Biochemist: The target is a Streptomyces protein annotated as containing a bifunctional DNA primase/polymerase N-terminal domain.

Target sequence: MPNPNTPTDPNLHLPAALWLVSRERRPLDARESWTSGAPATLKVGLHFDVVHLPSSVVERGIDGITDRDAIRHHFRTAGLTSAVIVSRSQTRYSVLVPPGASRDWAEPGIPCIGIESPINYVGVPVPTRREPPGSYWLMPAPDDECMLCDPANIRLLIGKARARQGRTR

Starting binder, an 85-residue minibinder: MDRKEAKELKEEFEQFFEETRDILQDAAERKRGRRPLTAREREFLRSVFNQVRKMYIEFVVIGNGKLSRELSWFLRVLRSLLRRR

In silico complex, binder last:
């Protein structure tokens, strides 16, 4: 299957794009997906684990209108400043965390996927996609391990949702 | 299996199904546009198929017709998609 010439697309040479595919045996497959406008399917548990937050958990912690700016602010306030993906249906926020985080994760109803998970893949949008349609990076794509989120900060965000569940404003 | 276990399985299935549907829709749309699944996409879909088949077997034992029908439909969709080369 000849597939000419994706290497000339400047979006595919960004540091985040290179870092995201850096553990893939077939990085050209990821580039092909991004060129077609689809998310790239990547292996989880090599250089990152993933926490899948239901949108209800995230949005329950927000006062007032839950537009995209409010959701970004909510993540930012919790210290989750990068590496957050919104699913195409906008029902899930996927937070990239250090590899191995899944071994110590224990939050009911909120999975953390790692190398031992029976399904250890995630679809990641091209790093330049920051808005719908499709899945997109709510918070900037990581270009190294330092931009991954701290699992403790995710627990803070979950805790805000739980506190507000008992008190409606 | 009791009601508490059935609820937990249903919640796990719903999270799993939502994420997988997004990827399956992207894969199906690309396939209609004449592009084959990547190796990683095939690996992912096969791992999903295996997990859903395990869940289907469990839900047949429970006798929950709604979840069994949803899982059966989903397995059919996955099998069809994986059959294309």
């Amino acid at each position: 299957m000849p597939n000419p010439n994706t290497p000339t697309d400047p979006n595919l040479h960004l540091p985040a794009a290179l870092w995201l595919v850096s553990r893939e045996r077939r990085p050209l497959d990821a580039r092909e997906s991004w060129t077609s406008g689809a998310p790239a399917t990547l292996k989880v548990g090599l250089h990152f684990d993933v926490v899948h937050l239901p949108s209800s958990v995230v949005e329950r912690g927000i006062d007032g209108i839950t537009d995209r700016d409010a959701i970004r602010h909510h993540f930012r306030t919790a210290g989750l400043t990068s590496a957050v993906i919104v699913s195409r249906s906008q029902t899930r926020y996927s937070v990239l965390v250090p590899p191995g985080a899944s071994r110590d994760w224990a939050e009911p109803g909120i999975p953390c996927i790692g190398i031992e998970s029976p399904i250890n893949y995630v679809g990641v949008p091209v790093p330049t996609r920051r808005e719908p349609p499709g899945s997109y990076w709510l918070m900037p794509a990581p270009d190294d391990e330092c931009m991954l989120c701290d699992p403790a900060n995710i627990r803070l965000l979950i805790g805000k949702a739980r506190a507000r569940q008992g008190r409606t404003r | 299996m009791d009601r508490k276990e059935a609820k937990e399985l249903k919640e796990e299935f719903e999270q799993f199904f939502e994420e997988t549907r997004d990827i399956l829709q992207d894969a199906a749309e690309r396939k209609r546009g004449r592009r084959p699944l990547t190796a990683r996409e095939r690996e992912f879909l096969r791992s999903v198929f295996n997990q859903v088949r395990k869940m289907y077997i469990e839900f047949v034992v429970i006798g929950n017709g709604k979840l069994s029908r949803e899982l059966s439909w989903f397995l059919r969709v996955l099998r069809s998609l994986l059959r294309r080369r």

How does it sit?

Structural biologist: All structures and outcomes here are computed, not measured. The binder uses two helices and their connecting loop. On helix 1, its Glu19 forms a salt bridge with target Arg92, while Asp26 and Glu29 pair with target Arg88. On helix 2, its Phe44, Val48 and Gln51 gather around target Ile119, and its Arg40 reaches target Glu24.

Biochemist: What happens with asparagine in place of the binder's Arg40?

Structural biologist: The modelled interface improves. Arginine bridges to target Glu24 and lies against Thr41, Lys43 and Tyr121. Asparagine hydrogen-bonds to Glu24 and the Thr41 backbone, still touching Thr41 and Tyr121. A short, neutral amide may fit better beside the positive Lys43. Some contacts elsewhere disappear, but this becomes the best design so far.

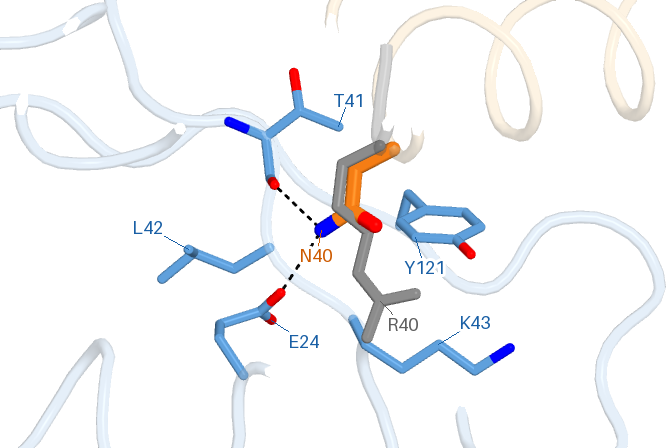
Asparagine in place of Arg40 near target Glu24, Thr41, Lys43 and Tyr121, with the old side chain gray, the new one orange and target residues blue. In every panel, a dashed line is a polar contact in that particular model; the description keeps to bonds found in a majority of the models.

Biochemist: Building on that, aspartate in place of Glu29?

Structural biologist: The predicted effect is neutral. Either acid on helix 1 forms a salt bridge with target Arg88, so length seems unimportant. Glu29 stays.

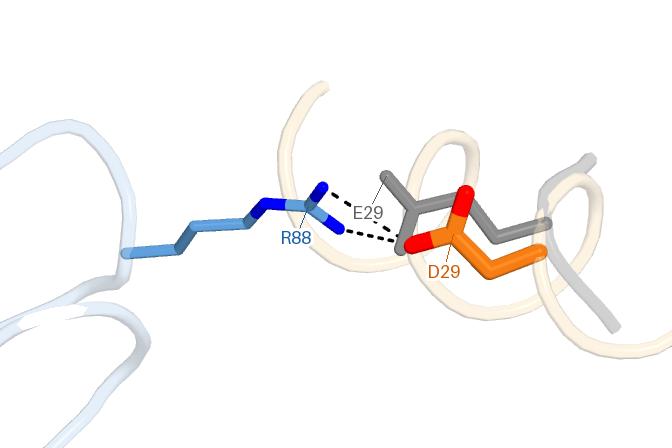
Aspartate in place of Glu29, beside target Arg88.

Biochemist: What about arginine in place of Glu19, glutamine in place of Arg30 and aspartate in place of Asn40?

Structural biologist: This mutant is far less likely to bind, by the model, and cannot be placed reliably. Glu19 and Arg30 only graze the target, whereas Asn40 is hydrogen-bonded to it. Aspartate there would face target Glu24, and arginine at 19 would approach target Arg92. Either repulsion could contribute.

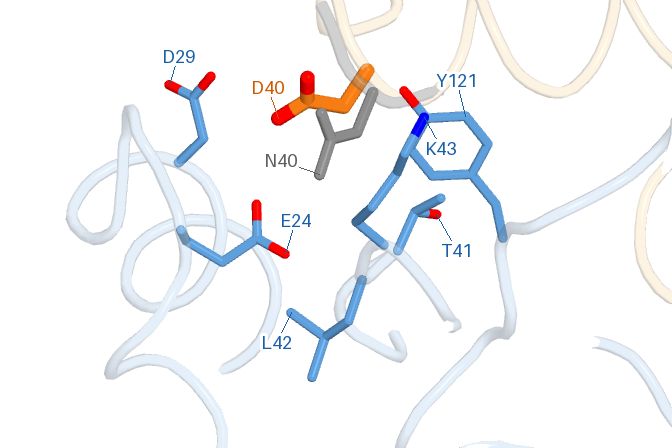
Aspartate in place of Asn40, laid onto the earlier pose near target Glu24, Thr41 and Lys43.

Biochemist: Tyrosine in place of both Asp22 and Asp26, with valine in place of Arg30?

Structural biologist: The modelled interface deteriorates sharply. On helix 1, Asp22 gives up hydrogen bonds to target Ser89, and Asp26 its salt bridge to Arg88. Tyr22 instead meets target Pro39 and Gly123, Tyr26 meets Ser33 and Ala38, and Val30 finds no lasting partner. Losing hold of the Arg88 loop may be the cost, though the substitutions cannot be separated.

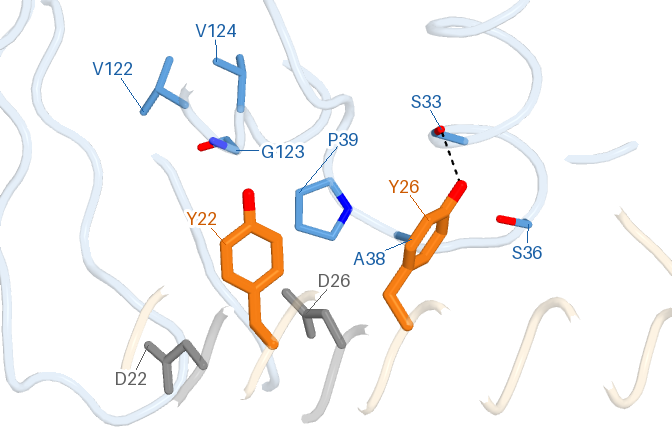
Tyrosines in place of Asp22 and Asp26, near target Ser33, Ala38, Pro39 and Gly123.

Biochemist: Leucine in place of Phe16?

Structural biologist: Predicted affinity is about unchanged. Both hydrophobic side chains merely brush target Ile119 from helix 1. The binder's Arg30 and Arg35 gain salt bridges to target Glu32 without evident benefit, and Phe16 is kept.

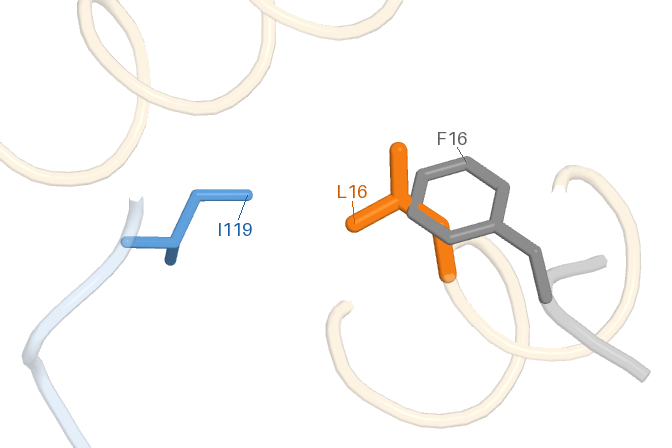
Leucine in place of Phe16, next to target Ile119.

Biochemist: Suppose we have asparagine in place of both Asp22 and Glu43, and aspartate in place of Asn40.

Structural biologist: That is expected to reduce affinity greatly. The binder shifts, and position 22 leaves target Arg88 and Ser89 for a faint contact with Gly123. Position 40 loses its hydrogen bonds, and position 43 lets go of target Tyr121. Both helices are disturbed, so no single substitution can be blamed.

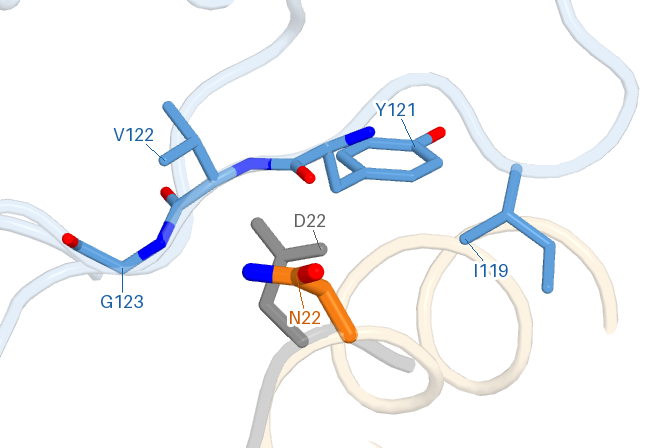
Asparagine in place of Asp22, with the old binder laid onto the new pose near target Tyr121, Val122 and Gly123.

Biochemist: And valine in place of Ala39?

Structural biologist: The model sees little difference. At the start of helix 2, alanine skims target Arg26 and Asp29, while valine rests against Arg26. There seems to be room but no reward, so alanine remains.

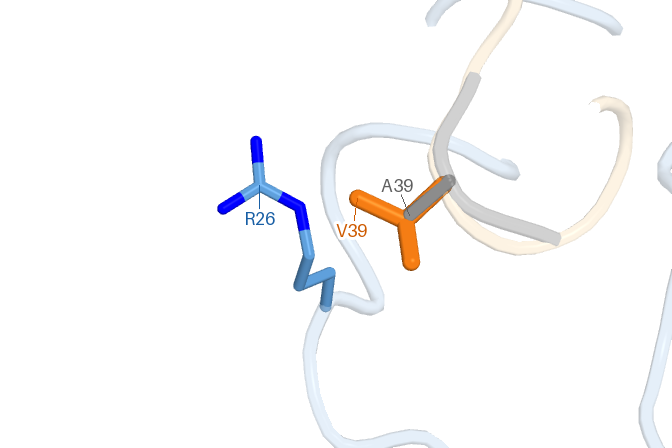
Valine in place of Ala39, beside target Arg26.

Biochemist: How about glycine in place of Asp22, serine in place of Asn40 and asparagine in place of Phe44?

Structural biologist: The predicted effect is strongly negative, and no dependable binding mode emerges. The mutant removes the side chains that hydrogen-bond to target Ser89 and Glu24, plus the ring lying against target Thr41, Ile119 and Tyr121. Glycine may also destabilize helix 1.

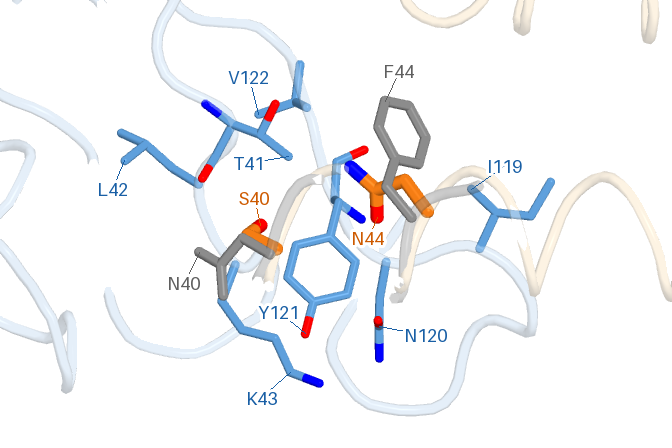
Serine in place of Asn40 and asparagine in place of Phe44, laid onto the earlier pose near target Thr41, Ile119 and Tyr121.

Biochemist: What does serine in place of Asn40 do alone?

Structural biologist: It makes the design less likely to bind, by the model. Serine still touches target Thr41 but loses both the Tyr121 contact and the hydrogen bonds to Glu24 and the Thr41 backbone. It is probably too short to span those partners. New hydrogen bonds from binder Glu19 and Glu41 do not compensate, so Asn40 stays.

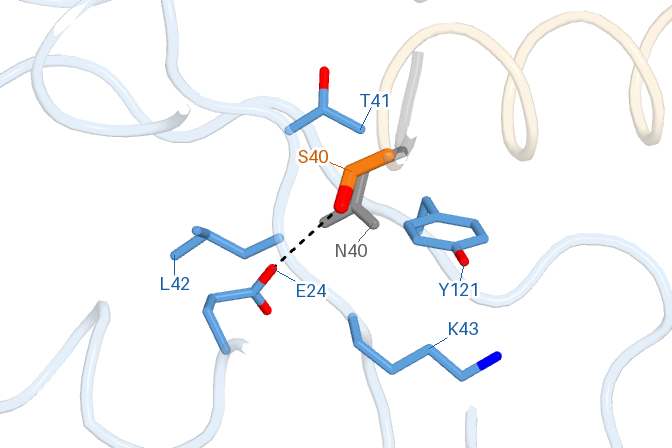
Serine in place of Asn40, near target Glu24, Thr41 and Tyr121.

Biochemist: Lysine in place of Ala39, glutamine in place of Asn40 and aspartate in place of Glu41?

Structural biologist: The modelled interface deteriorates severely, leaving the binder's position uncertain. Of these helix 2 residues, only Asn40 has substantial contacts to lose. Glutamine may be too long to reproduce them, or lysine may be repelled by target Arg26, but neither idea is tested alone.

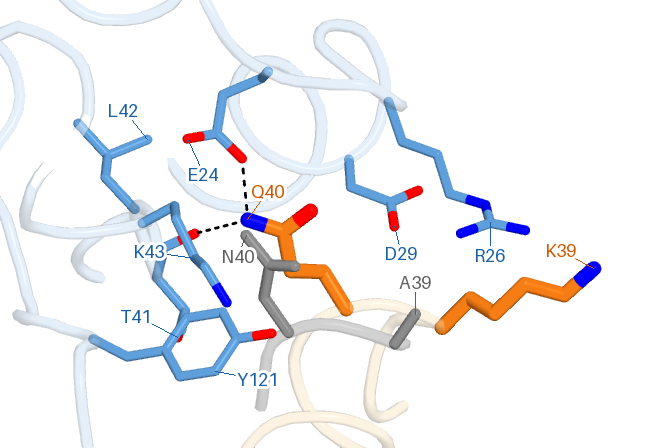
Glutamine in place of Asn40 and lysine in place of Ala39, near target Glu24, Arg26, Asp29 and Thr41.

Biochemist: Glutamate in place of Gln51?

Structural biologist: No real change in affinity is expected. Both lie against target Pro118 and Ile119, suggesting that this helix 2 position contributes shape more than charge. Gln51 is retained.

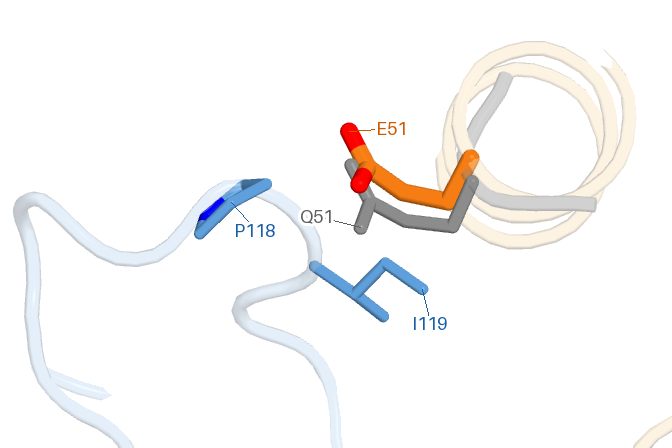
Glutamate in place of Gln51, against target Pro118 and Ile119.

Biochemist: What of tyrosine in place of Glu41, isoleucine in place of Phe44 and tryptophan in place of Ser47?

Structural biologist: The predicted effect is very negative, with no trustworthy placement. Glu41 has only glancing contacts, but Phe44 and Ser47 both sit against target Ile119. Removing the flat ring while adding bulk nearby could spoil that fit, although the individual effects are unknown.

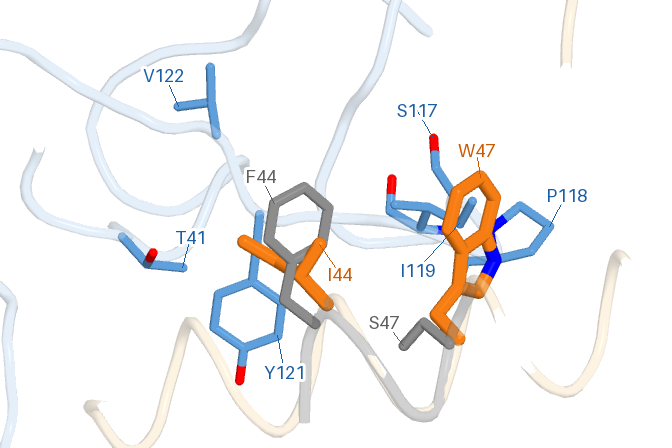
Isoleucine in place of Phe44 and tryptophan in place of Ser47, laid onto the earlier pose near target Thr41, Ile119 and Tyr121.

Biochemist: Asparagine in place of Thr20?

Structural biologist: This is expected to enhance affinity. Threonine has no persistent target contact, and asparagine only lightly touches target Arg92 and Ile119, which hardly explains the gain. Helix 1 may settle differently, since its Glu18 gains a backbone hydrogen bond with target Arg92, Glu19 meets Pro111 and Asp22 meets Ser87. The best design so far now carries Asn20 and Asn40.

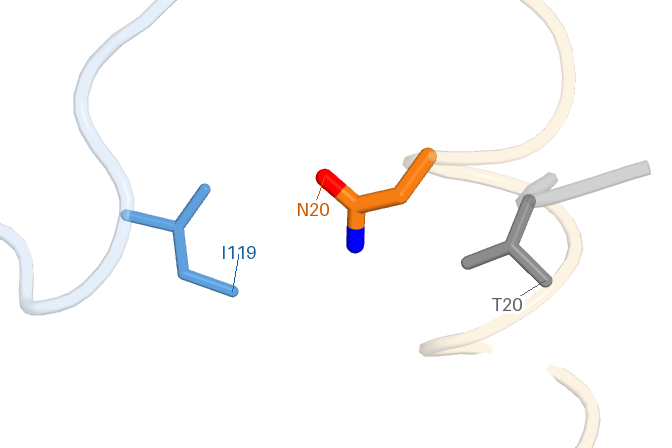
Asparagine in place of Thr20, near target Ile119.

Biochemist: On that design, isoleucine in place of Val48?

Structural biologist: The predicted effect is negative. Either side chain on helix 2 contacts target Ile119, but helix 1 changes. Its Glu18 and Asp22 lose their bonds to target Arg92, and its Ile23 leaves target Thr41, although Asp22 gains hydrogen bonds to Ser87 and Ser89. The added bulk may nudge the helices in this particular design. Val48 stays.

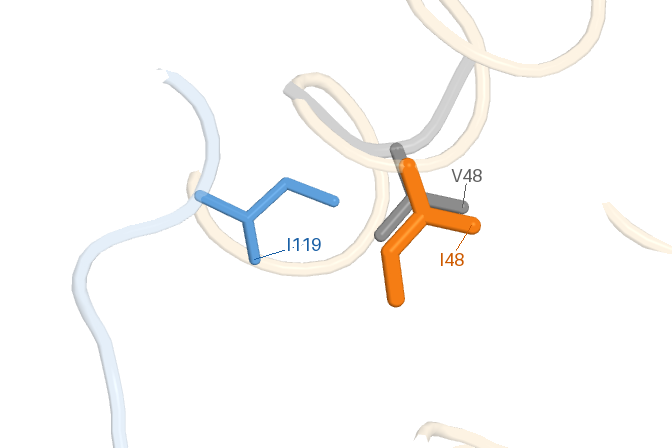
Isoleucine in place of Val48, against target Ile119.

Biochemist: Valine in place of both Glu19 and Asp26, with aspartate in place of Gln25?

Structural biologist: By the model, this mutant is more likely to bind. Position 19 trades target Arg92 and Pro111 for His52. Position 26 gives up its salt bridge to Arg88 and nestles against Ala38 and Pro39, while position 25 turns a hydrogen bond with Arg88 into a salt bridge. Binder Asn20 also sits more firmly against target Ile119. Helix 1 plausibly benefits from keeping an acid by the arginine while offering valines to less polar surfaces. Credit belongs to the group, and all three are carried forward.

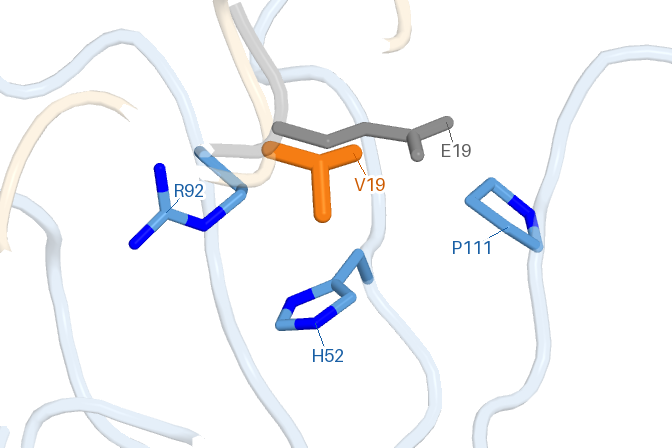
Valine in place of Glu19, near target His52, Arg92 and Pro111.

Biochemist: And isoleucine in place of Val48 in this new background?

Structural biologist: Here the predicted effect is roughly neutral. Position 48 still contacts target Ile119, while binder Asn20 loses that contact. The earlier penalty apparently depends on the surrounding sequence, but isoleucine helps in neither setting, so valine is kept.

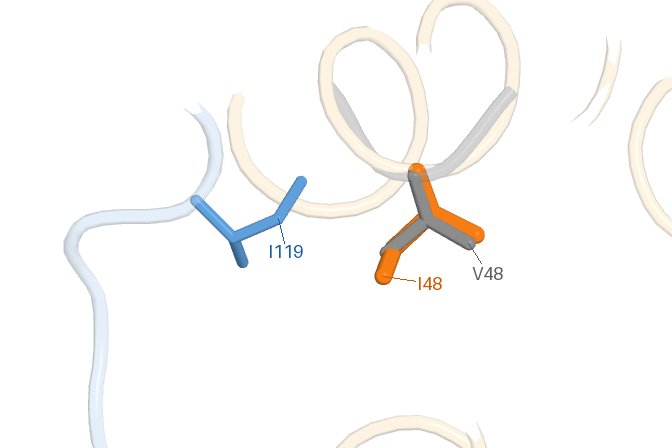
Isoleucine in place of Val48 in the Val19-containing design, beside target Ile119.

Biochemist: Which design comes out best overall?

Structural biologist: The one with Val19, Asn20, Asp25, Val26 and Asn40. Its interface is confidently modelled, and it is predicted to be far more likely to bind than the starting design.

Its sequence is: MDRKEAKELKEEFEQFFEVNRDILDVAAERKRGRRPLTANEREFLRSVFNQVRKMYIEFVVIGNGKLSRELSWFLRVLRSLLRRR

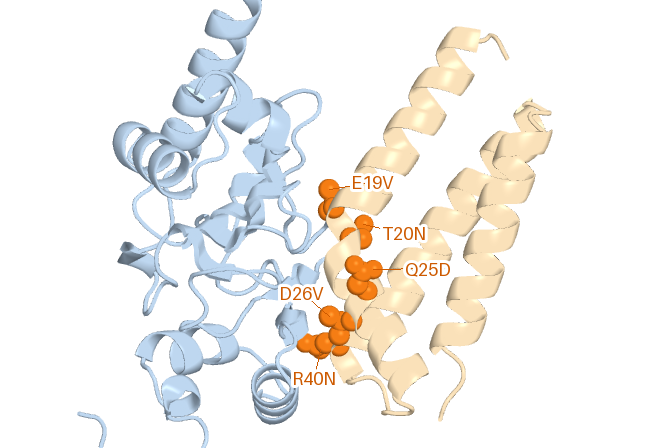
The final complex, with the target pale blue, the binder pale orange and side chains that differ from the start as orange spheres.

Biochemist: So what does this target want from a binder?

Structural biologist: On helix 1, the predictions favor acids at 18 and 22 facing target Arg92, and at 25 facing Arg88. Beside these, they favor aliphatic side chains: Val19 on target His52, Ile23 on Thr41 and the Tyr121 strand, and Val26 on Ala38 and Pro39. Asparagine is preferred to threonine at 20.

On helix 2, they favor asparagine at 40, linking target Glu24 to the Thr41 backbone. The binder's Phe44, Ser47, Val48 and Gln51 surround target Ile119, with Phe44 and Glu43 also covering Tyr121. Conservative substitutions at 16, 29, 39 and 51 make little predicted difference.

The predictions argue against serine or arginine at 40 and offer no reason to enlarge Val48. Replacing Asp22 or Phe44, or putting aspartate or glutamine at 40, also looks risky, though that evidence comes only from combined substitutions.